How does a binder take hold of a surface where oily side chains lie right beside charged and polar ones? That was the problem posed by this site on a PqqD family protein from Lachnospiraceae. A helical face and a neighbouring strand presented aliphatic and aromatic groups among glutamate, asparagine and threonine, and covering the first kind meant taking water away from some of the second.

Our target, possibly one domain of the protein, had this sequence: MEIKMTRKGDFVLRQIADEYVLIPYGATAEKMNQVLTLSETAAFIYEQTGDAVSAKEIAKRLGKAYDMPAEEVQEDVNAVLETFRNYGILERV

The binder was a nanobody, which began as: QLQLVESGGGLVQAGGSMRLSCAASRNTAENIVGWHRQAPGKQRELVAKIFYRRTTYADSVKGRFTISRDNTKNTVYLQMNSLKVEDTAVYYCAAYDPITSDSYWGQGTQVTVSS

In silico complex, binder last:
Amino acid sequence: MEIKMTRKGDFVLRQIADEYVLIPYGATAEKMNQVLTLSETAAFIYEQTGDAVSAKEIAKRLGKAYDMPAEEVQEDVNAVLETFRNYGILERV
Amino acid sequence: QLQLVESGGGLVQAGGSMRLSCAASRNTAENIVGWHRQAPGKQRELVAKIFYRRTTYADSVKGRFTISRDNTKNTVYLQMNSLKVEDTAVYYCAAYDPITSDSYWGQGTQVTVSS
């Protein structure tokens, strides 16, 4: 079964030096008053969520970017997406 | 910084039961929390993990061990039933943050199963 996610709330992803941070703004910043530090992998995954894209497709893209089979990264992708959803950064379509 | 402290280990007869506790210094609701074990002369292996409401078990412990979480106490439990001598090991609690990739480990608690 294909799991699709879309962005929720007002966030901007920035790379500051060697760090990736997801920064809430607008109404979201009034409820969430801190930034989230992301690994390079988590930042890549977030960047793929601009469209309602499936977890399977994101794993394919991550695998291609890091020269790994998609099935070897699928569990990590799923965990990152579920965490983003529970933070209110993504929602299931 | 997240600190994890295991407790509940000790000596138990084969066929018996034991419950391990992993107390966390703060909320771990967003973490993958698991139990690993290392027997003498062997590699550390995953025993069980919990992420939100999803659980995963090593084949060697399925049906005998149950992992659970109480977020009001910041504690994860491992209920171990029908214990075997082969379950003798140091049991470690570990937490993994999927979005930062940070890992945290406890010091371990000894479980000894006697025949």

Every structure and every effect on binding described here was predicted by computation, and none was measured. Numbering runs sequentially along each chain, without an antibody scheme. Each candidate carried one swap and was compared with the template, meaning the best design up to that point.

We begin in the binder's CDR3 with I99D. Ile99 rested against the target's Leu38, Thr83, Phe84 and Tyr87, and its backbone made a hydrogen bond to that of the target's Ser39. The swap was predicted to be strongly deleterious, so the starting design remained the template. No reliable bound arrangement emerged. A likely reason is that aspartate brought a charge into a largely nonpolar pocket, with little to repay the loss of its water.

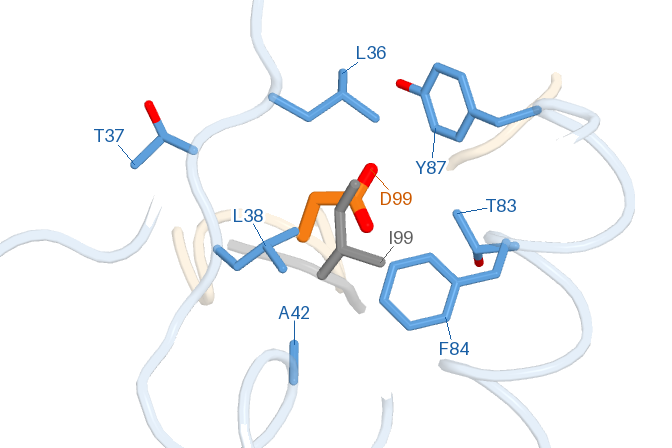
I99D is laid onto the template's pose, with the old side chain gray, the new one orange and target residues, including Leu38, Thr83, Phe84 and Tyr87, blue. In every panel, a dashed line is a polar contact in that particular model; the text goes by what most predictions agree on, which may be fewer bonds.

In CDR2, K49Y replaced a lysine that formed a salt bridge with the target's Glu75. This candidate underperformed badly in silico and was set aside. It could not be placed on the target with confidence. Tyrosine has no positive charge to offer a carboxylate, so the missing ion pair was a plausible cause, perhaps compounded by the bulk of the ring.

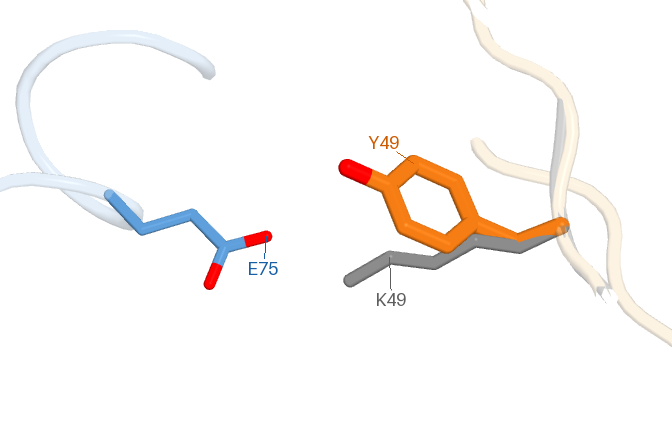
K49Y is superimposed on the template's pose near the target's Glu75.

The swap I99L exchanged isoleucine for its isomer, at the position that touched the target's Leu38, Thr83, Phe84 and Tyr87. It was predicted to be beneficial, and this candidate became the template. Leu99 kept those contacts and the backbone pairing with Ser39, while also reaching the target's Val80 and making a further backbone hydrogen bond to Ser39. Leucine branches one carbon farther from the main chain, which may have let it fit the pocket more comfortably while staying just as nonpolar.

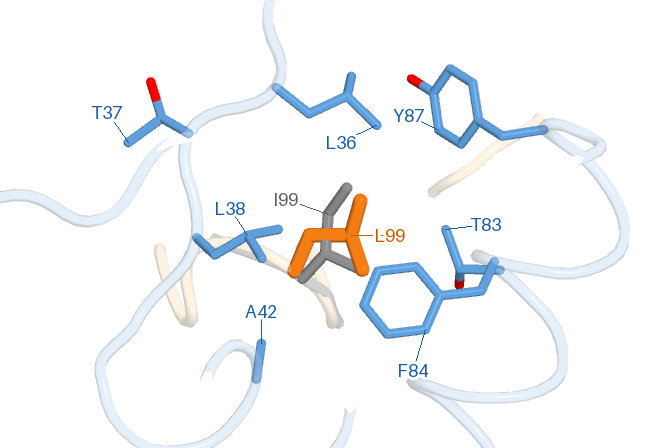
I99L is shown among the target's Leu38, Thr83, Phe84 and Tyr87.

Next came L99Y, which put an aromatic ring where leucine had met the target's Leu38, Val80, Thr83, Phe84 and Tyr87. The prediction was sharply deleterious, and Leu99 stayed. There was no trustworthy complex to inspect. My reading is that a pocket suited to isoleucine or leucine had trouble housing a longer, rigid ring with a polar tip.

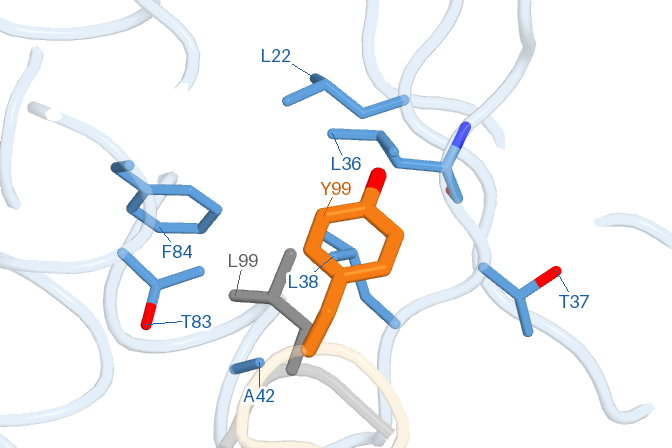
L99Y is overlaid on the template's pose, with the target's Leu22, Leu36, Leu38, Thr83 and Phe84 nearby.

With K49N, the binder lysine that paired with the target's Glu75 became a short, neutral amide. The candidate underperformed the template by a wide margin in silico and was dropped. Its position on the target was left uncertain. Since a small residue fared poorly here just as a bulky one had, the loss of charge or reach seemed a better explanation than crowding alone.

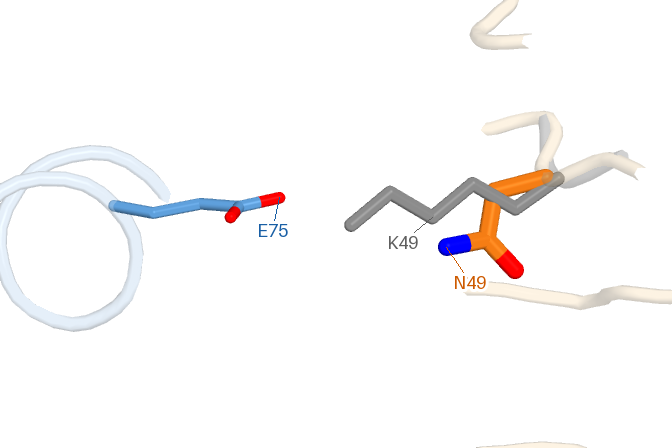
K49N is placed on the template's pose beside the target's Glu75.

K49H offered an imidazole in place of the same lysine and its salt bridge to Glu75. This swap was predicted to be highly deleterious, so lysine was retained. No convincing binding geometry was found. Although histidine is often grouped with the basic residues, it is mostly uncharged near neutral pH and is shorter than lysine, so it probably could not sustain the pairing.

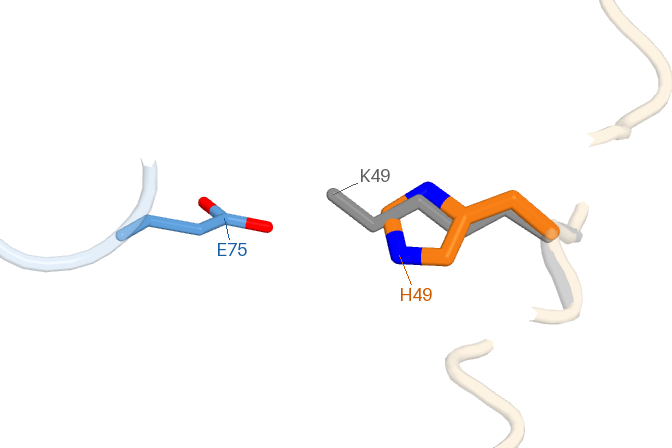
K49H is laid over the template's pose, with the target's Glu75 drawn.

Elsewhere in CDR2, R53D reversed the charge of an arginine that had no consistent contact with the target. The candidate outperformed the template in silico and took its place, carrying both Asp53 and Leu99 forward. Asp53 had no lasting partner either, but its binder neighbour Tyr52 now also leaned on the target's Thr83. The swap may have adjusted how the loop sat, though no direct contact explained the gain.

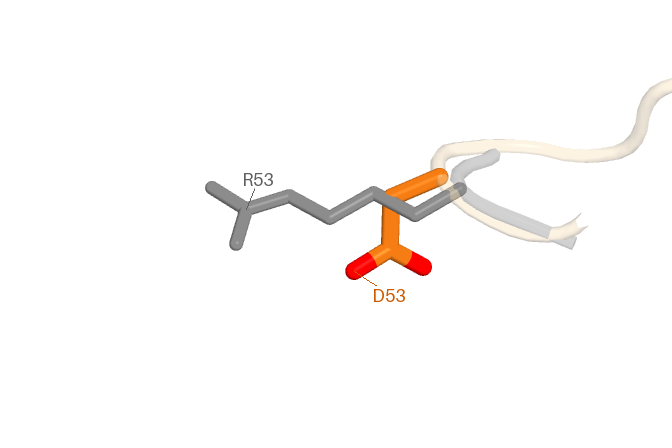
R53D is seen close up, with no target residue near enough to be drawn.

Turning to CDR1, E30M replaced a glutamate that lay against the target's Tyr87. A strongly deleterious effect was predicted, and the swap was not kept. The modelling gave no dependable placement for this binder. Methionine often sits well on aromatic rings, so the contacts left the result unexplained, though the position may have needed a polar group.

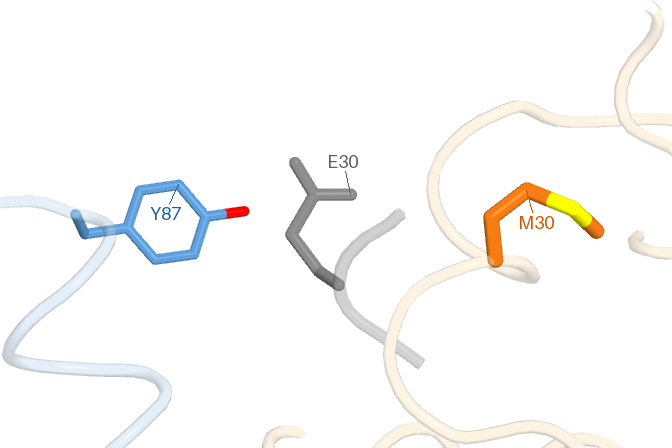
E30M is superimposed on the template's pose next to the target's Tyr87.

K49H then came up again, this time with Asp53 present and with Lys49 still bridging to the target's Glu75. Once more the candidate underperformed heavily in silico, leaving the template unchanged. It again lacked a credible bound structure, suggesting that the altered loop had not made histidine a workable substitute for lysine.

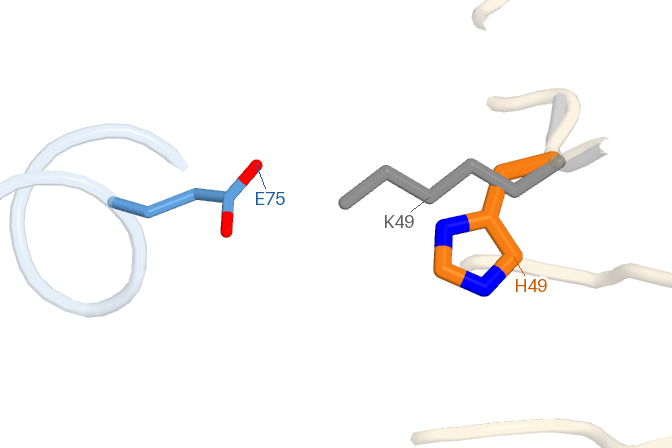
K49H is overlaid on the pose of the Asp53 template, alongside the target's Glu75.

Y52W enlarged the CDR2 aromatic residue that lay across the target's Glu82, Thr83 and Asn86. It was predicted to be deleterious, and tyrosine stayed. Trp52 touched only Asn86, having given up Glu82 and Thr83. Presumably the broader indole could not settle against the helix in the way the phenol had, so a bigger side chain ended up with fewer partners.

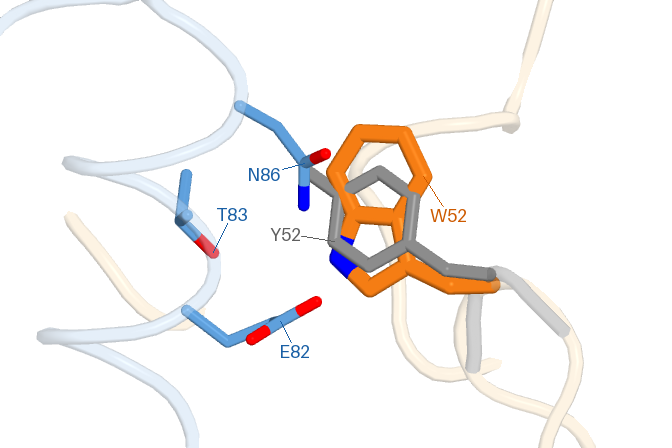
Y52W is shown with the target's Glu82, Thr83 and Asn86.

Y52E put a carboxylate in place of that same ring, which had covered Glu82, Thr83 and Asn86 on the target. In silico this candidate greatly underperformed, and it was discarded. Its docking was too uncertain to interpret. The swap removed a flat packing surface and would have brought a negative charge close to Glu82, and either could have contributed.

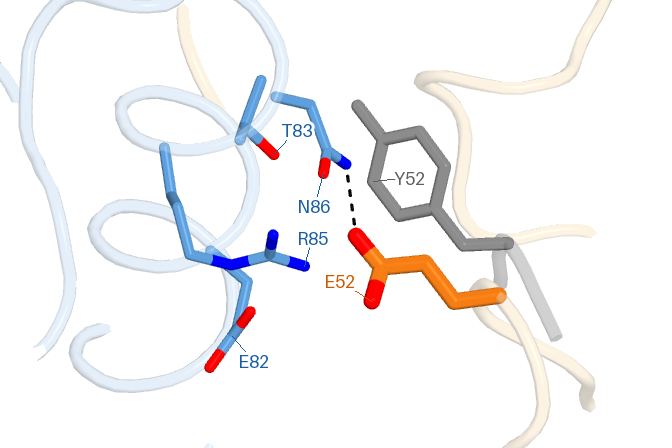
Y52E appears with the target's Glu82, Thr83, Arg85 and Asn86.

One position earlier in the binder, F51L changed a phenylalanine that contacted the target's Ala79 and Glu82. The effect was predicted to be deleterious, so Phe51 was kept. Leu51 still met Ala79 but no longer reached Glu82. The methylene groups of a glutamate can serve as a packing surface, and the smaller leucine probably left that surface uncovered.

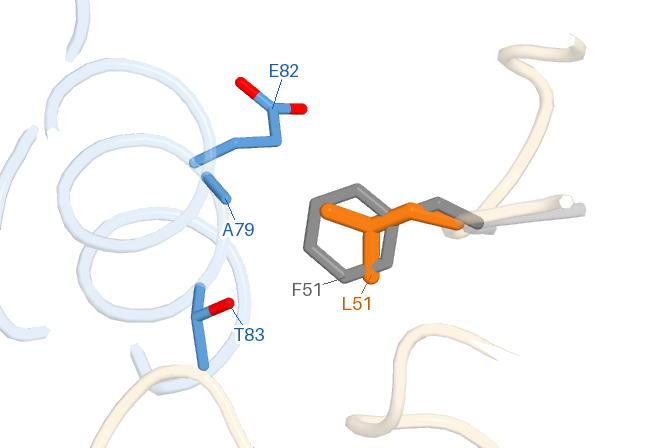
F51L is drawn beside the target's Ala79, Glu82 and Thr83.

Y52R placed a positive charge where the binder's tyrosine had rested on the target's Glu82, Thr83 and Asn86. The candidate underperformed severely in silico and went no further. Yet Arg52 did form a salt bridge with Glu82, and it lay against both Glu82 and Asn86, losing Thr83. Taken with tryptophan and glutamate, this suggested that the particular fit of tyrosine was worth more here than a complementary charge. A new salt bridge need not repay the packing it displaces.

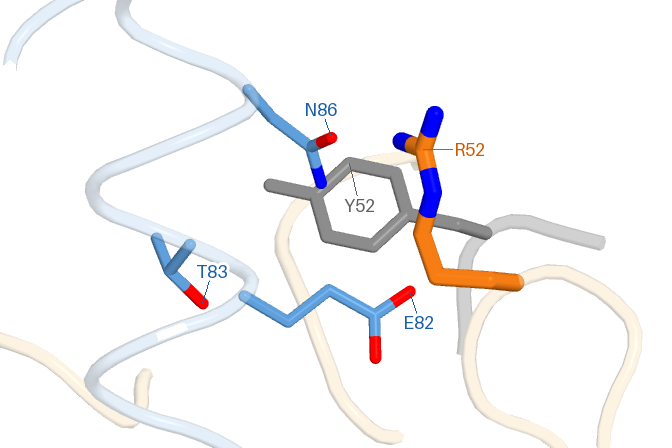
Y52R is pictured against the target's Glu82, Thr83 and Asn86.

Back in CDR3, P98H replaced a proline that nestled against the target's Ala79 and Val80. This was predicted to be very deleterious, and proline remained. His98 kept both contacts, added packing against the target's Thr83, and made hydrogen bonds to Thr83 and the backbone of Ala79. The binder's Tyr52 also gained a hydrogen bond to Thr83. These richer contacts did not explain the outcome. Proline may have held the loop in a useful shape for Leu99, or burying histidine may have cost more than its bonds returned.

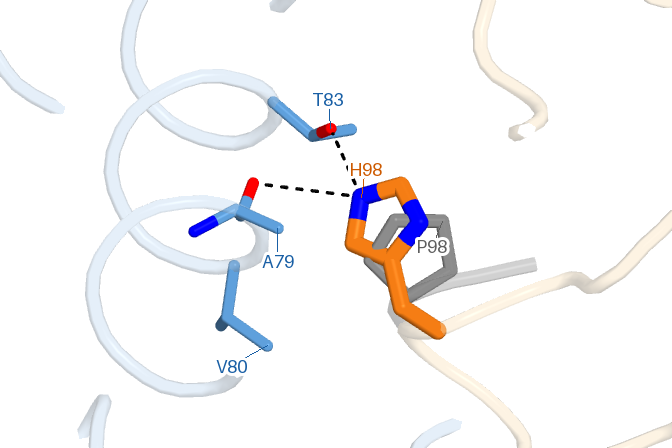
P98H is shown facing the target's Ala79, Val80 and Thr83.

E30N exchanged the CDR1 glutamate beside the target's Tyr87 for a shorter, neutral amide. This candidate outperformed the template by a large margin in silico, and Asn30 was carried forward with Asp53 and Leu99. Asn30 touched the same Tyr87, so no new partner accounted for the gain. Perhaps an uncharged amide was easier to shelter beside the ring. Removing the charge could not be the whole story, given the methionine result, so small size or polarity probably mattered too.

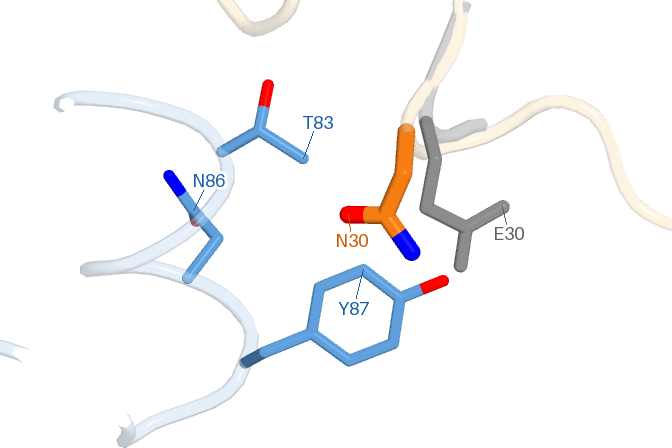
E30N is displayed near the target's Thr83, Asn86 and Tyr87.

On this template F51L was repeated, again removing the ring that spanned the target's Ala79 and Glu82. The candidate underperformed in silico and was not adopted. As before, leucine reached only Ala79. The apparent value of the ring's extra coverage had therefore persisted through the change in CDR1.

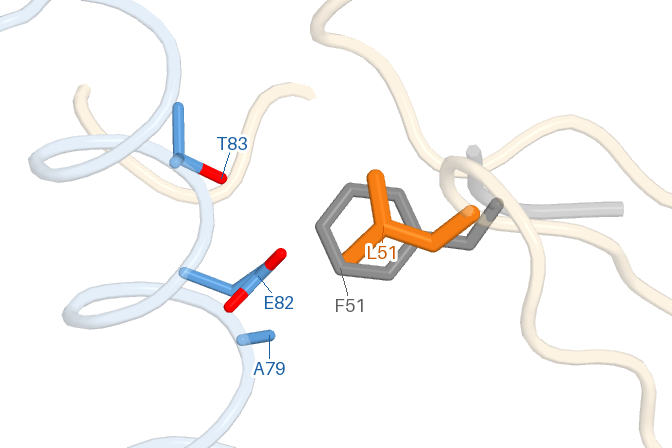
F51L is shown in the Asn30 template, with the target's Ala79, Glu82 and Thr83.

F51W took the size of that side chain in the other direction, replacing the phenylalanine on the target's Ala79 and Glu82 with tryptophan. The swap was predicted to be strongly deleterious, and the template stood. Trp51 touched both of the same residues, so its partners alone gave no explanation. The larger ring may have strained the loop or disturbed the seating of nearby side chains.

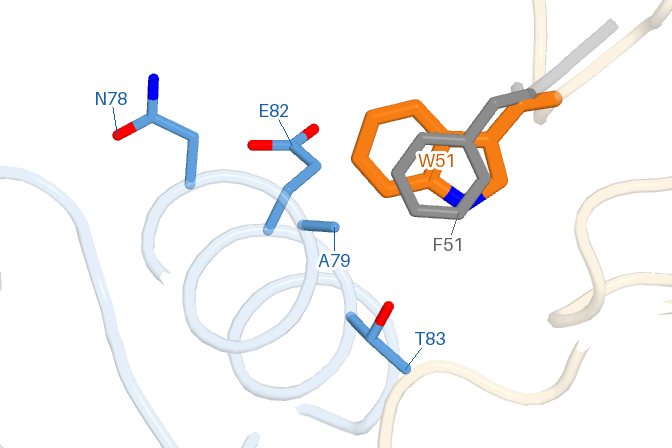
F51W is seen with the target's Asn78, Ala79, Glu82 and Thr83.

The best design of the series thus combined E30N, R53D and I99L, and it far outperformed the starting nanobody in silico, with a confidently predicted interface.

Its sequence was: QLQLVESGGGLVQAGGSMRLSCAASRNTANNIVGWHRQAPGKQRELVAKIFYDRTTYADSVKGRFTISRDNTKNTVYLQMNSLKVEDTAVYYCAAYDPLTSDSYWGQGTQVTVSS

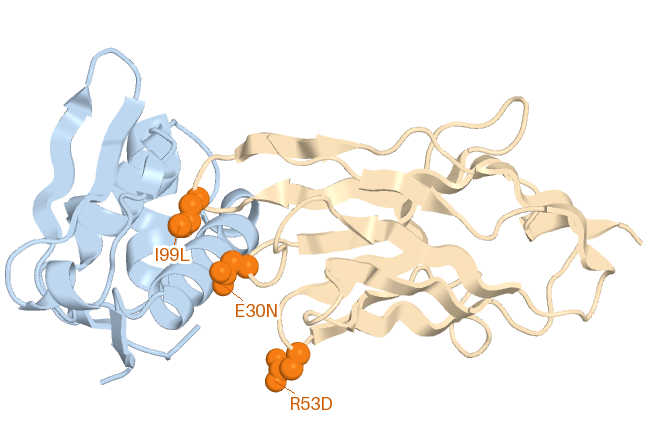
The whole final complex is shown with the target pale blue, the binder pale orange and the side chains that differ from the start as orange spheres.

So what did this target want from a binder? In CDR3, the predictions favored leucine at position 99, set among the target's Leu38, Val80, Thr83, Phe84 and Tyr87, with its backbone bonded to Ser39. Beside it they favored proline at 98, against Ala79 and Val80. The binder's Thr100 also met the target's Thr37 in the final model, although it was never varied. Along the target helix, the preference was for single aromatic rings from CDR2, with Phe51 over Ala79 and Glu82, and Tyr52 over Glu82, Thr83 and Asn86.

Around that core, the predictions favored a small, neutral, polar asparagine at binder position 30, next to the target's Tyr87, and aspartate over arginine at 53, apparently for indirect reasons. Lysine at 49 was preferred to every replacement tried, although its salt bridge to the target's Glu75, seen in earlier templates, was not among the final model's contacts. The binder changes to avoid, by these predictions, were an acid or a large ring at 99, histidine at 98, methionine at 30, loss of the lysine at 49, leucine at 51, either charge at 52, and tryptophan at 51 or 52.